Student: The target is a DUF6457 domain-containing protein from Actinomycetes: MADHDGRNCSGDKAGKPPASEAEKMRIMHLWLEAVCHELNVDPDLLNDIAQPALGLISDVAHGPSRPGAPMTALALGLATQPGEGREEIASRITRLVQLARTWEAPTP

The starting binder is a nanobody, numbered sequentially along its chain: QVQLVESVGGLVQPGDSLRLSCAASGPYDSILVMAWFRQVPGKEREFVSHIYALGSTKYADSVEGRFTISRDSAKRTVYLQMNTLAPEDTAAYYCAAVEEWRDNYRSPESYGSWGQGTLVTVSS

Co-folded model of the target and the binder:
């Protein structure tokens, strides 16, 4: 693990440290390969878009709607057409990020 | 640190087959992805194929249907079966491995461990 977390306040000596971010991403990779096997989906395609997709989900969760975040990911998957690859899916992610950052819930 | 050693390559004729192997030593169970790359002198390393820890595979378009990557976890070895070889396949072939998640396993920069390379020559 070469990454560091920047200037965190360290030193909660009473608790156990959380799992490292690298370990969480390693577990995610293994889990998603298993999911793709079960669903007959190309795991390399999913991995290619994982970073921007996770960024989108974070933006949605911290902006428009926390419960909307996982549903946005599902909608992204439903919108994907056969034969589309990284570029087409990344383009949709970019558009949804822009939407999430500019969207305001209508006031009643 | 994972250490990787490729088998001896070879000189073959067009249409021939050749199988490369890559033996891993060290913490093999920590490897997330293993891959084959190839390099023609004066050019950058080119993705050939990779295999995920659980067995999922991917190939460059230029080799799909002709090459097969596989692994034998008991022997800690990854293989590249190369069929229907053509002069364009002439290159140094490299085995690579990575223990950490990366967002692009087709890029040489994603891999932390590399074999020494083995020459495959297909006569023109």
């Amino acid at each position: 693990m070469a990454d560091h977390d920047g200037r965190n306040c360290s030193g909660d000596k009473a608790g156990k440290p959380p799992a490292s971010e690298a370990e969480k991403m390693r577990i995610m990779h293994l889990w998603l390969e298993a999911v793709c096997h079960e669903l007959n989906v190309d795991p390399d395609l999913l991995n290619d878009i994982a970073q921007p997709a996770l960024g989108l989900i974070s933006d949605v969760a911290h902006g428009p709607s926390r419960p909307g975040a996982p549903m946005t990911a599902l909608a992204l998957g439903l919108a994907t057409q056969p034969g589309e690859g990284r570029e087409e899916i990344a383009s949709r992610i970019t558009r949804l990020v822009q939407l999430a950052r500019t969207w305001e819930a209508p006031t009643p | 640190q994972v250490q990787l050693v490729e088998s001896v390559g070879g000189l073959v004729q067009p249409g021939d087959s050749l199988r490369l192997s890559c033996a891993a030593s060290g913490p093999y169970d920590s490897i997330l992805v293993m891959a084959w790359f190839r390099q023609v002198p004066g050019k950058e390393r080119e993705f050939v194929s990779h295999i995920y820890a659980l067995g999922s595979t991917k190939y460059a378009d230029s080799v799909e249907g002709r090459f097969t990557i596989s692994r034998d976890s008991a022997k800690r070895t990854v293989y590249l079966q190369m069929n229907t070889l053509a002069p364009e396949d002439t290159a140094a072939y490299y085995c690579a491995a990575v223990e950490e998640w990366r967002d692009n396993y087709r890029s040489p920069e994603s891999y932390g461990s590399w074999g020494q390379g083995t020459l495959v020559t297909v006569s023109s």

Tutor: Every structure and outcome here comes from computational prediction, with nothing measured in an experiment.

Student: Does the binder bind the target better with M34T+A53Q?

Tutor: Yes, it is predicted to bind better, and this becomes the running best. In CDR2, A53 only grazes target L30 and E33, whereas Q53 makes a backbone hydrogen bond to E33. Binder W101 also gains packing against target N47. Position 34 in CDR1 has no stable target contact before or after. The new bond may help, but neither edit is tested alone.

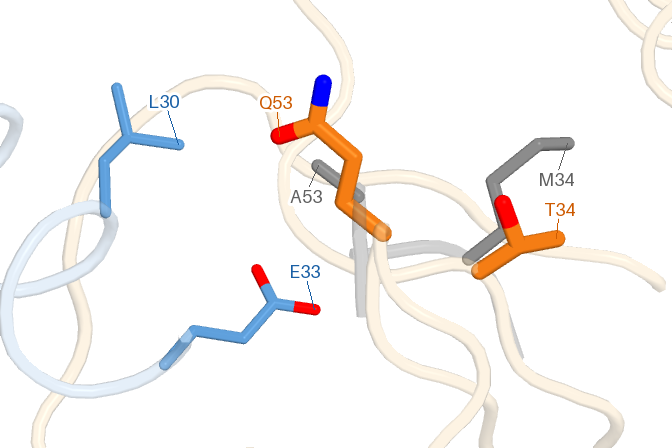
A53Q and M34T with target L30 and E33, showing old side chains in gray, new ones in orange and target residues in blue. Only one of the repeated predictions is pictured each time, with dashes for its possible hydrogen bonds; the text follows the consensus of the predictions, so the two can differ.

Student: Which binds more strongly, S30Y+L54V or the running best?

Tutor: The running best, by a wide predicted margin. In CDR1, Y30 keeps serine's backbone hydrogen bond to target R26 and adds packing there. In CDR2, V54 keeps leucine's backbone bond to target E33 and its packing against E33 and H37. Binder Q53 gains packing on target L30, while binder H50 stops packing against target D44. These modest changes don't explain so large a drop.

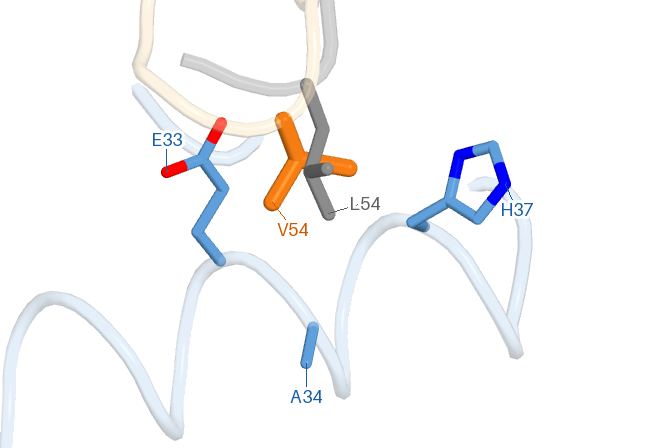
L54V with target E33, A34 and H37.

Student: Is L54Y likely to hurt the interaction?

Tutor: Yes, it is predicted to hurt badly. Leucine rests against both E33 and H37 on a target helix. Tyrosine retains the E33 packing and backbone bond but loses H37, and neighboring binder Q53 loses its own bond to E33. The larger, rigid ring may fit this surface poorly and disturb the loop.

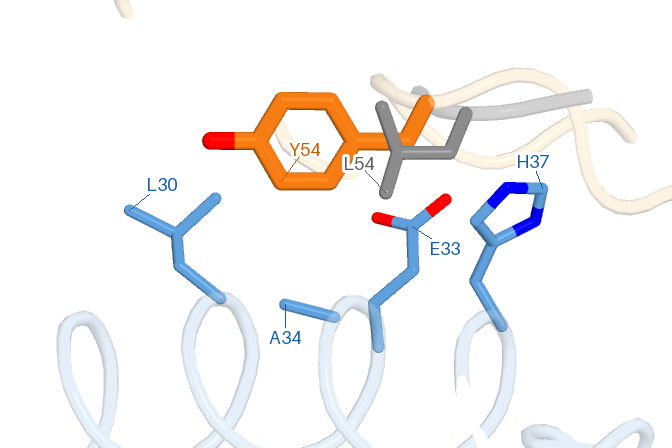
L54Y with target L30, E33, A34 and H37.

Student: Does V33W+L54F make the binder stickier?

Tutor: No, it is modelled as much less sticky. Beforehand, V33 in CDR1 just brushes target H29, and binder L54 lies against target E33 and H37. The variant cannot be placed reliably on the target, so its contacts are unknown. Both edits introduce bulky rings, and either might crowd its surroundings.

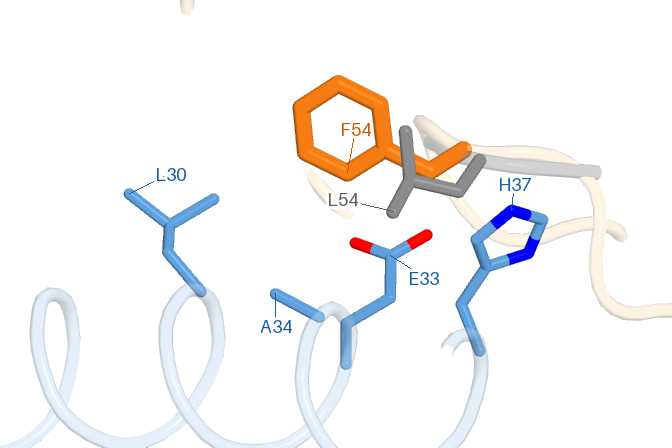
L54F, overlaid on the earlier pose, with target L30, E33, A34 and H37.

Student: Does the binder do better with L32N?

Tutor: No, predicted binding is far worse. L32 in CDR1 nestles against target R26, H29 and L30, and with asparagine no dependable bound arrangement emerges. Asparagine is fairly close in size but polar, which suggests that this patch needs leucine's hydrophobic surface. Burying an amide is costly unless it finds hydrogen-bond partners.

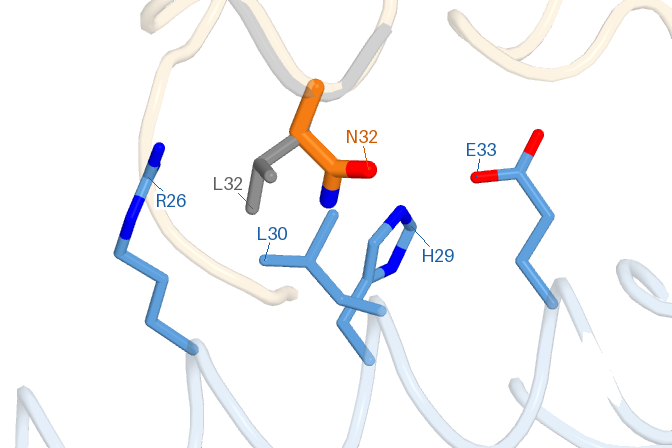
L32N, overlaid on the earlier pose, with target R26, H29, L30 and E33.

Student: How does L32G+K58R rank against the running best?

Tutor: The running best is predicted to bind far more strongly. Glycine removes the side chain that meets target R26, H29 and L30. K58 in CDR2 forms a salt bridge with target D42 and leans on D44; arginine preserves the charge but changes the shape. The variant's placement is uncertain. Given L32N, losing leucine is a plausible cause, though K58R can't be judged separately.

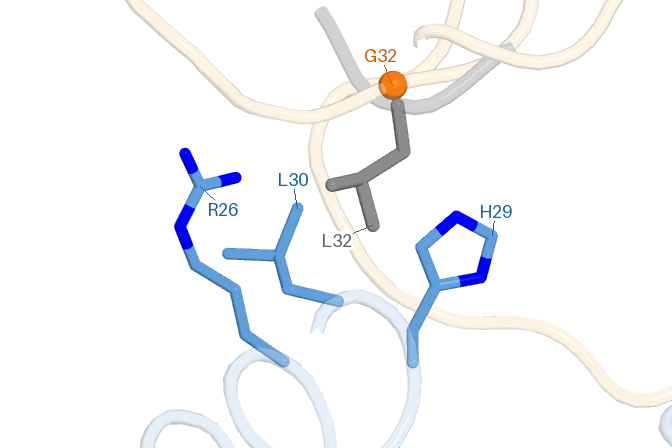
L32G, overlaid on the earlier pose, with target R26, H29 and L30.

Student: Would S30R+N104S harm the interaction?

Tutor: No, it is expected to help, and both edits join the running best. Binder R30 keeps the backbone bond to target R26, adds packing against it, and forms a salt bridge with target E23. Those gains may outweigh having two positive arginines close together. In CDR3, N104 lightly touches target N47 and D48, while S104 skims only N47. The contacts change more at position 30, but the gain belongs to the pair.

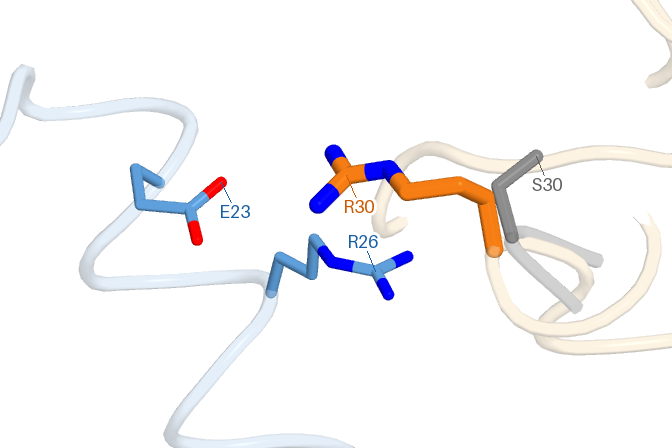
S30R with target E23 and R26.

Student: Is the binder stickier with R30P+Y52E?

Tutor: No, far less sticky in the prediction, with no trustworthy pose. Proline restricts the backbone and cannot reproduce binder R30's salt bridge to target E23. Y52 in CDR2 packs against target H29, E33, P43 and D44, and hydrogen-bonds to D44. Glutamate there would put a negative charge near two acidic residues, so either edit could be damaging.

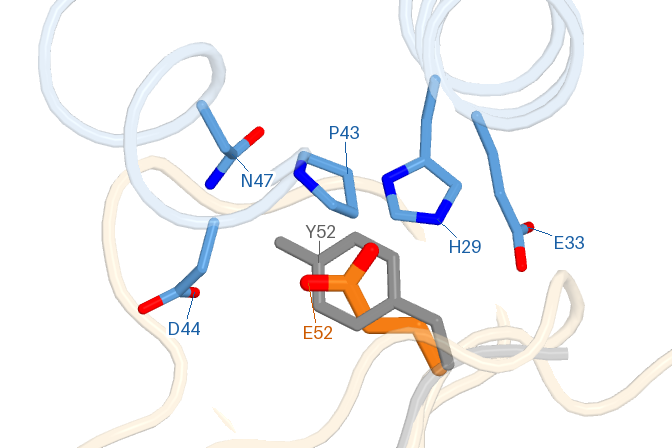
Y52E, overlaid on the earlier pose, with target H29, E33, P43, D44 and N47.

Student: Does Y52T improve binding?

Tutor: No, computed binding is much worse, and the binder finds no clear position on the target. Threonine retains a hydroxyl, but is probably too short to span target H29, E33, P43 and D44 as tyrosine does. Since this single edit adds no charge, it points to the value of the ring's reach and broad surface.

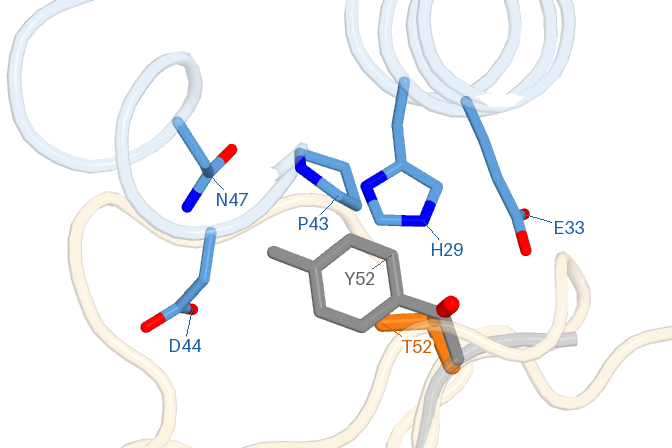
Y52T, overlaid on the earlier pose, with target H29, E33, P43, D44 and N47.

Student: Between V33N and the running best, which binds more strongly?

Tutor: The running best is predicted to be much stronger. Binder V33 makes only glancing contact with target H29, and the variant has no reliable pose, so contacts don't explain this. Valine may support the shape of CDR1 next to L32 in a way that polar asparagine cannot.

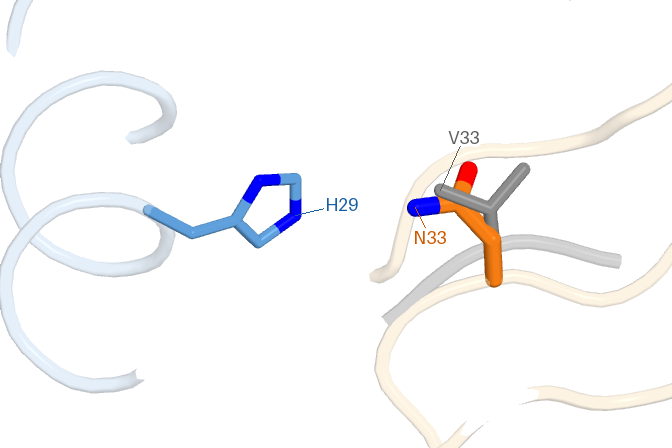
V33N with target H29.

Student: Is L32Y likely to weaken the interaction?

Tutor: Yes, the predicted loss is large. Leucine fits against target R26, H29 and L30, whereas the tyrosine variant's docking is unresolved. Tyrosine offers plenty of packing surface, but it is longer, flatter and polar at the tip. Together with L32N, this suggests that the site cares about shape as well as hydrophobicity.

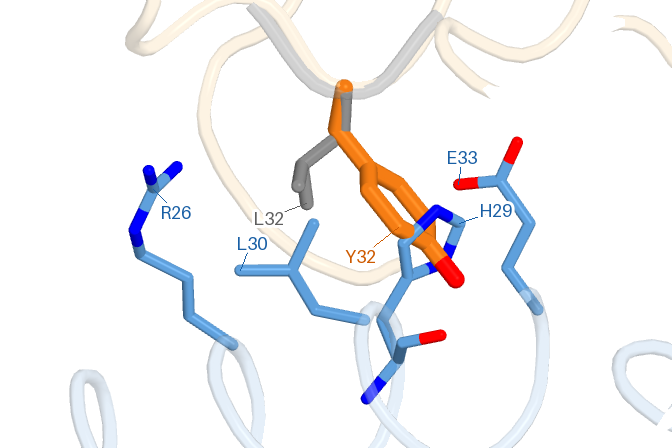
L32Y, overlaid on the earlier pose, with target R26, H29, L30 and E33.

Student: Does Q53Y+S56D give a stickier binder?

Tutor: No, it is expected to be much less sticky. In the running best, CDR2's Q53 has a backbone bond to target E33, and its S56 sits against target P43. The new contacts can't be read with confidence. Aspartate might be repelled by the target's acidic E33, D42 and D44, or tyrosine might crowd the loop; this round can't separate them.

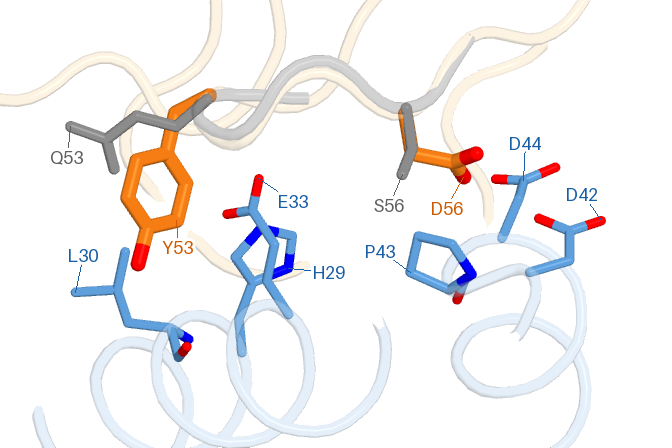
Q53Y and S56D, overlaid on the earlier pose, with target H29, L30, E33, D42, P43 and D44.

Student: Is binding better with Y52K+K58Q?

Tutor: No, it is predicted to be far worse, without a convincing pose. Neutral glutamine cannot keep binder K58's salt bridge to target D42. Lysine at 52 might seem suited to target E33 and D44, but it gives up tyrosine's flat surface. Loss of that ring is common to every variant at 52 and could account for each, although K58Q may contribute here.

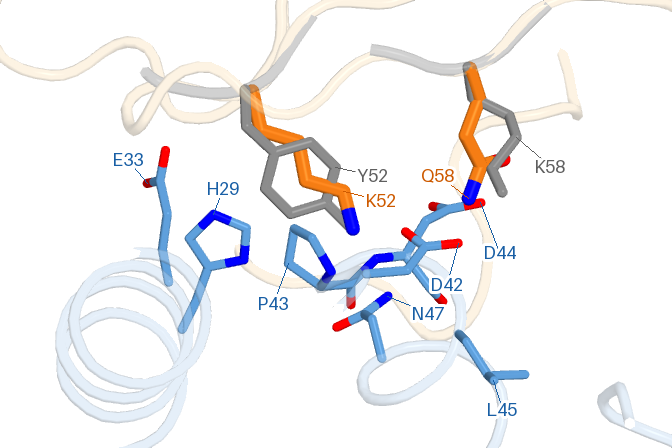
Y52K and K58Q, overlaid on the earlier pose, with target H29, E33, D42, P43, D44, L45 and N47.

Student: Rank D103Y against the running best: which is stronger?

Tutor: The variant is predicted to be stronger, and it becomes the running best. D103 in CDR3 hardly reaches target N47, D48 and Q51. Y103 packs against target G15, K16 and Q51. It also makes a backbone-to-backbone hydrogen bond with G15, a hydrogen bond to K16's backbone, and a bond from its own backbone to N47.

Nearby, binder W101 gains packing on target P17 while losing Q51, and binder R102 settles against target K16. The tyrosine seems to help engage a target loop beside the helices. Binder R30 loses its salt bridge to target E23, so that pairing appears dispensable here.

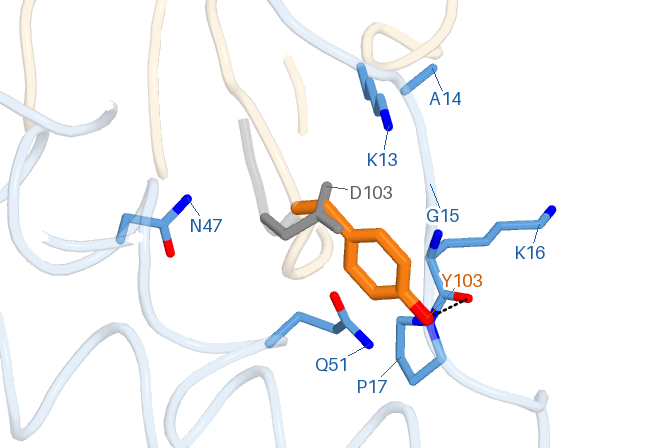
D103Y, with the old binder overlaid on the new pose, beside target K13, A14, G15, K16, P17, N47 and Q51.

Student: Does G55I+E109Q make it stickier?

Tutor: No, it is computed to be far less sticky, and its position on the target is unclear. G55 in CDR2 scarcely meets target E33, while E109 in CDR3 rests on target A14. Glycine allows backbone turns that branched isoleucine resists, so CDR2 may be distorted. Glutamine keeps roughly the size of glutamate but removes its charge, which could also matter.

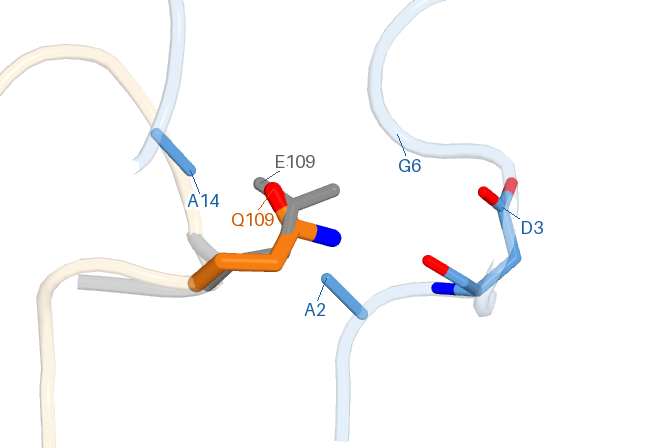
E109Q, overlaid on the earlier pose, with target A2, D3, G6 and A14.

Student: Does it bind better with R102P+Y103F?

Tutor: No, predicted binding is much worse, and the pose shifts. Binder R102 packs against target K16 despite their like charges and makes a backbone bond to N47; P102 instead lies against target Q51. Binder F103 keeps its backbone bond to target N47 and packs against H29 and N47, but loses tyrosine's contacts with G15, K16 and Q51.

Binder R30 and E99 lose their backbone bonds to target R26, and binder W101 trades target P17 for A50. New contacts from binder L54 to target A34 and binder K58 to target D44 apparently don't compensate. Proline's rigidity, the missing hydroxyl or both may release the target loop.

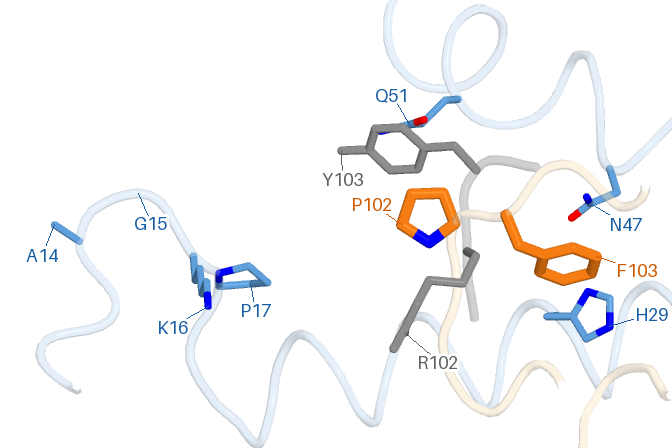
R102P and Y103F with target A14, G15, K16, P17, H29, N47 and Q51.

Student: Which design is best overall?

Tutor: The one carrying S30R+M34T+A53Q+D103Y+N104S, which has a confidently modelled interface and is predicted to bind far better than the start: QVQLVESVGGLVQPGDSLRLSCAASGPYDRILVTAWFRQVPGKEREFVSHIYQLGSTKYADSVEGRFTISRDSAKRTVYLQMNTLAPEDTAAYYCAAVEEWRYSYRSPESYGSWGQGTLVTVSS

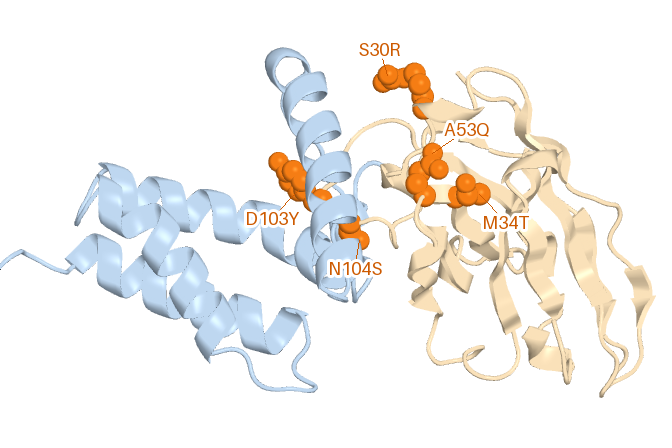
The final complex, with the target in pale blue, the binder in pale orange and side chains that differ from the start as orange spheres.

Student: What does this target want from a binder?

Tutor: Against the target's helices, the predictions favor medium-sized hydrophobic leucines at binder positions 32 and 54, and a tyrosine at 52 that both packs and hydrogen-bonds. They favor another tyrosine at 103, reaching the target loop at G15 and K16, which is the only gain traced to a single edit. Binder R30 and Q53, each introduced in a pair, make backbone bonds to target R26 and E33 respectively.

The modelled interface also uses aromatic packing from binder W101 and Y105, and positive charges facing target acids: binder K58 with D42, and binder R106 with D12, D44 and D48. None of these is tested alone.

The predictions disfavor asparagine or tyrosine at binder position 32, aromatic rings at 54, and losing the ring at 52. They also favor keeping V33 despite its slight contact and, on the weaker evidence of paired edits, leaving G55, S56, R102 and E109 as they are.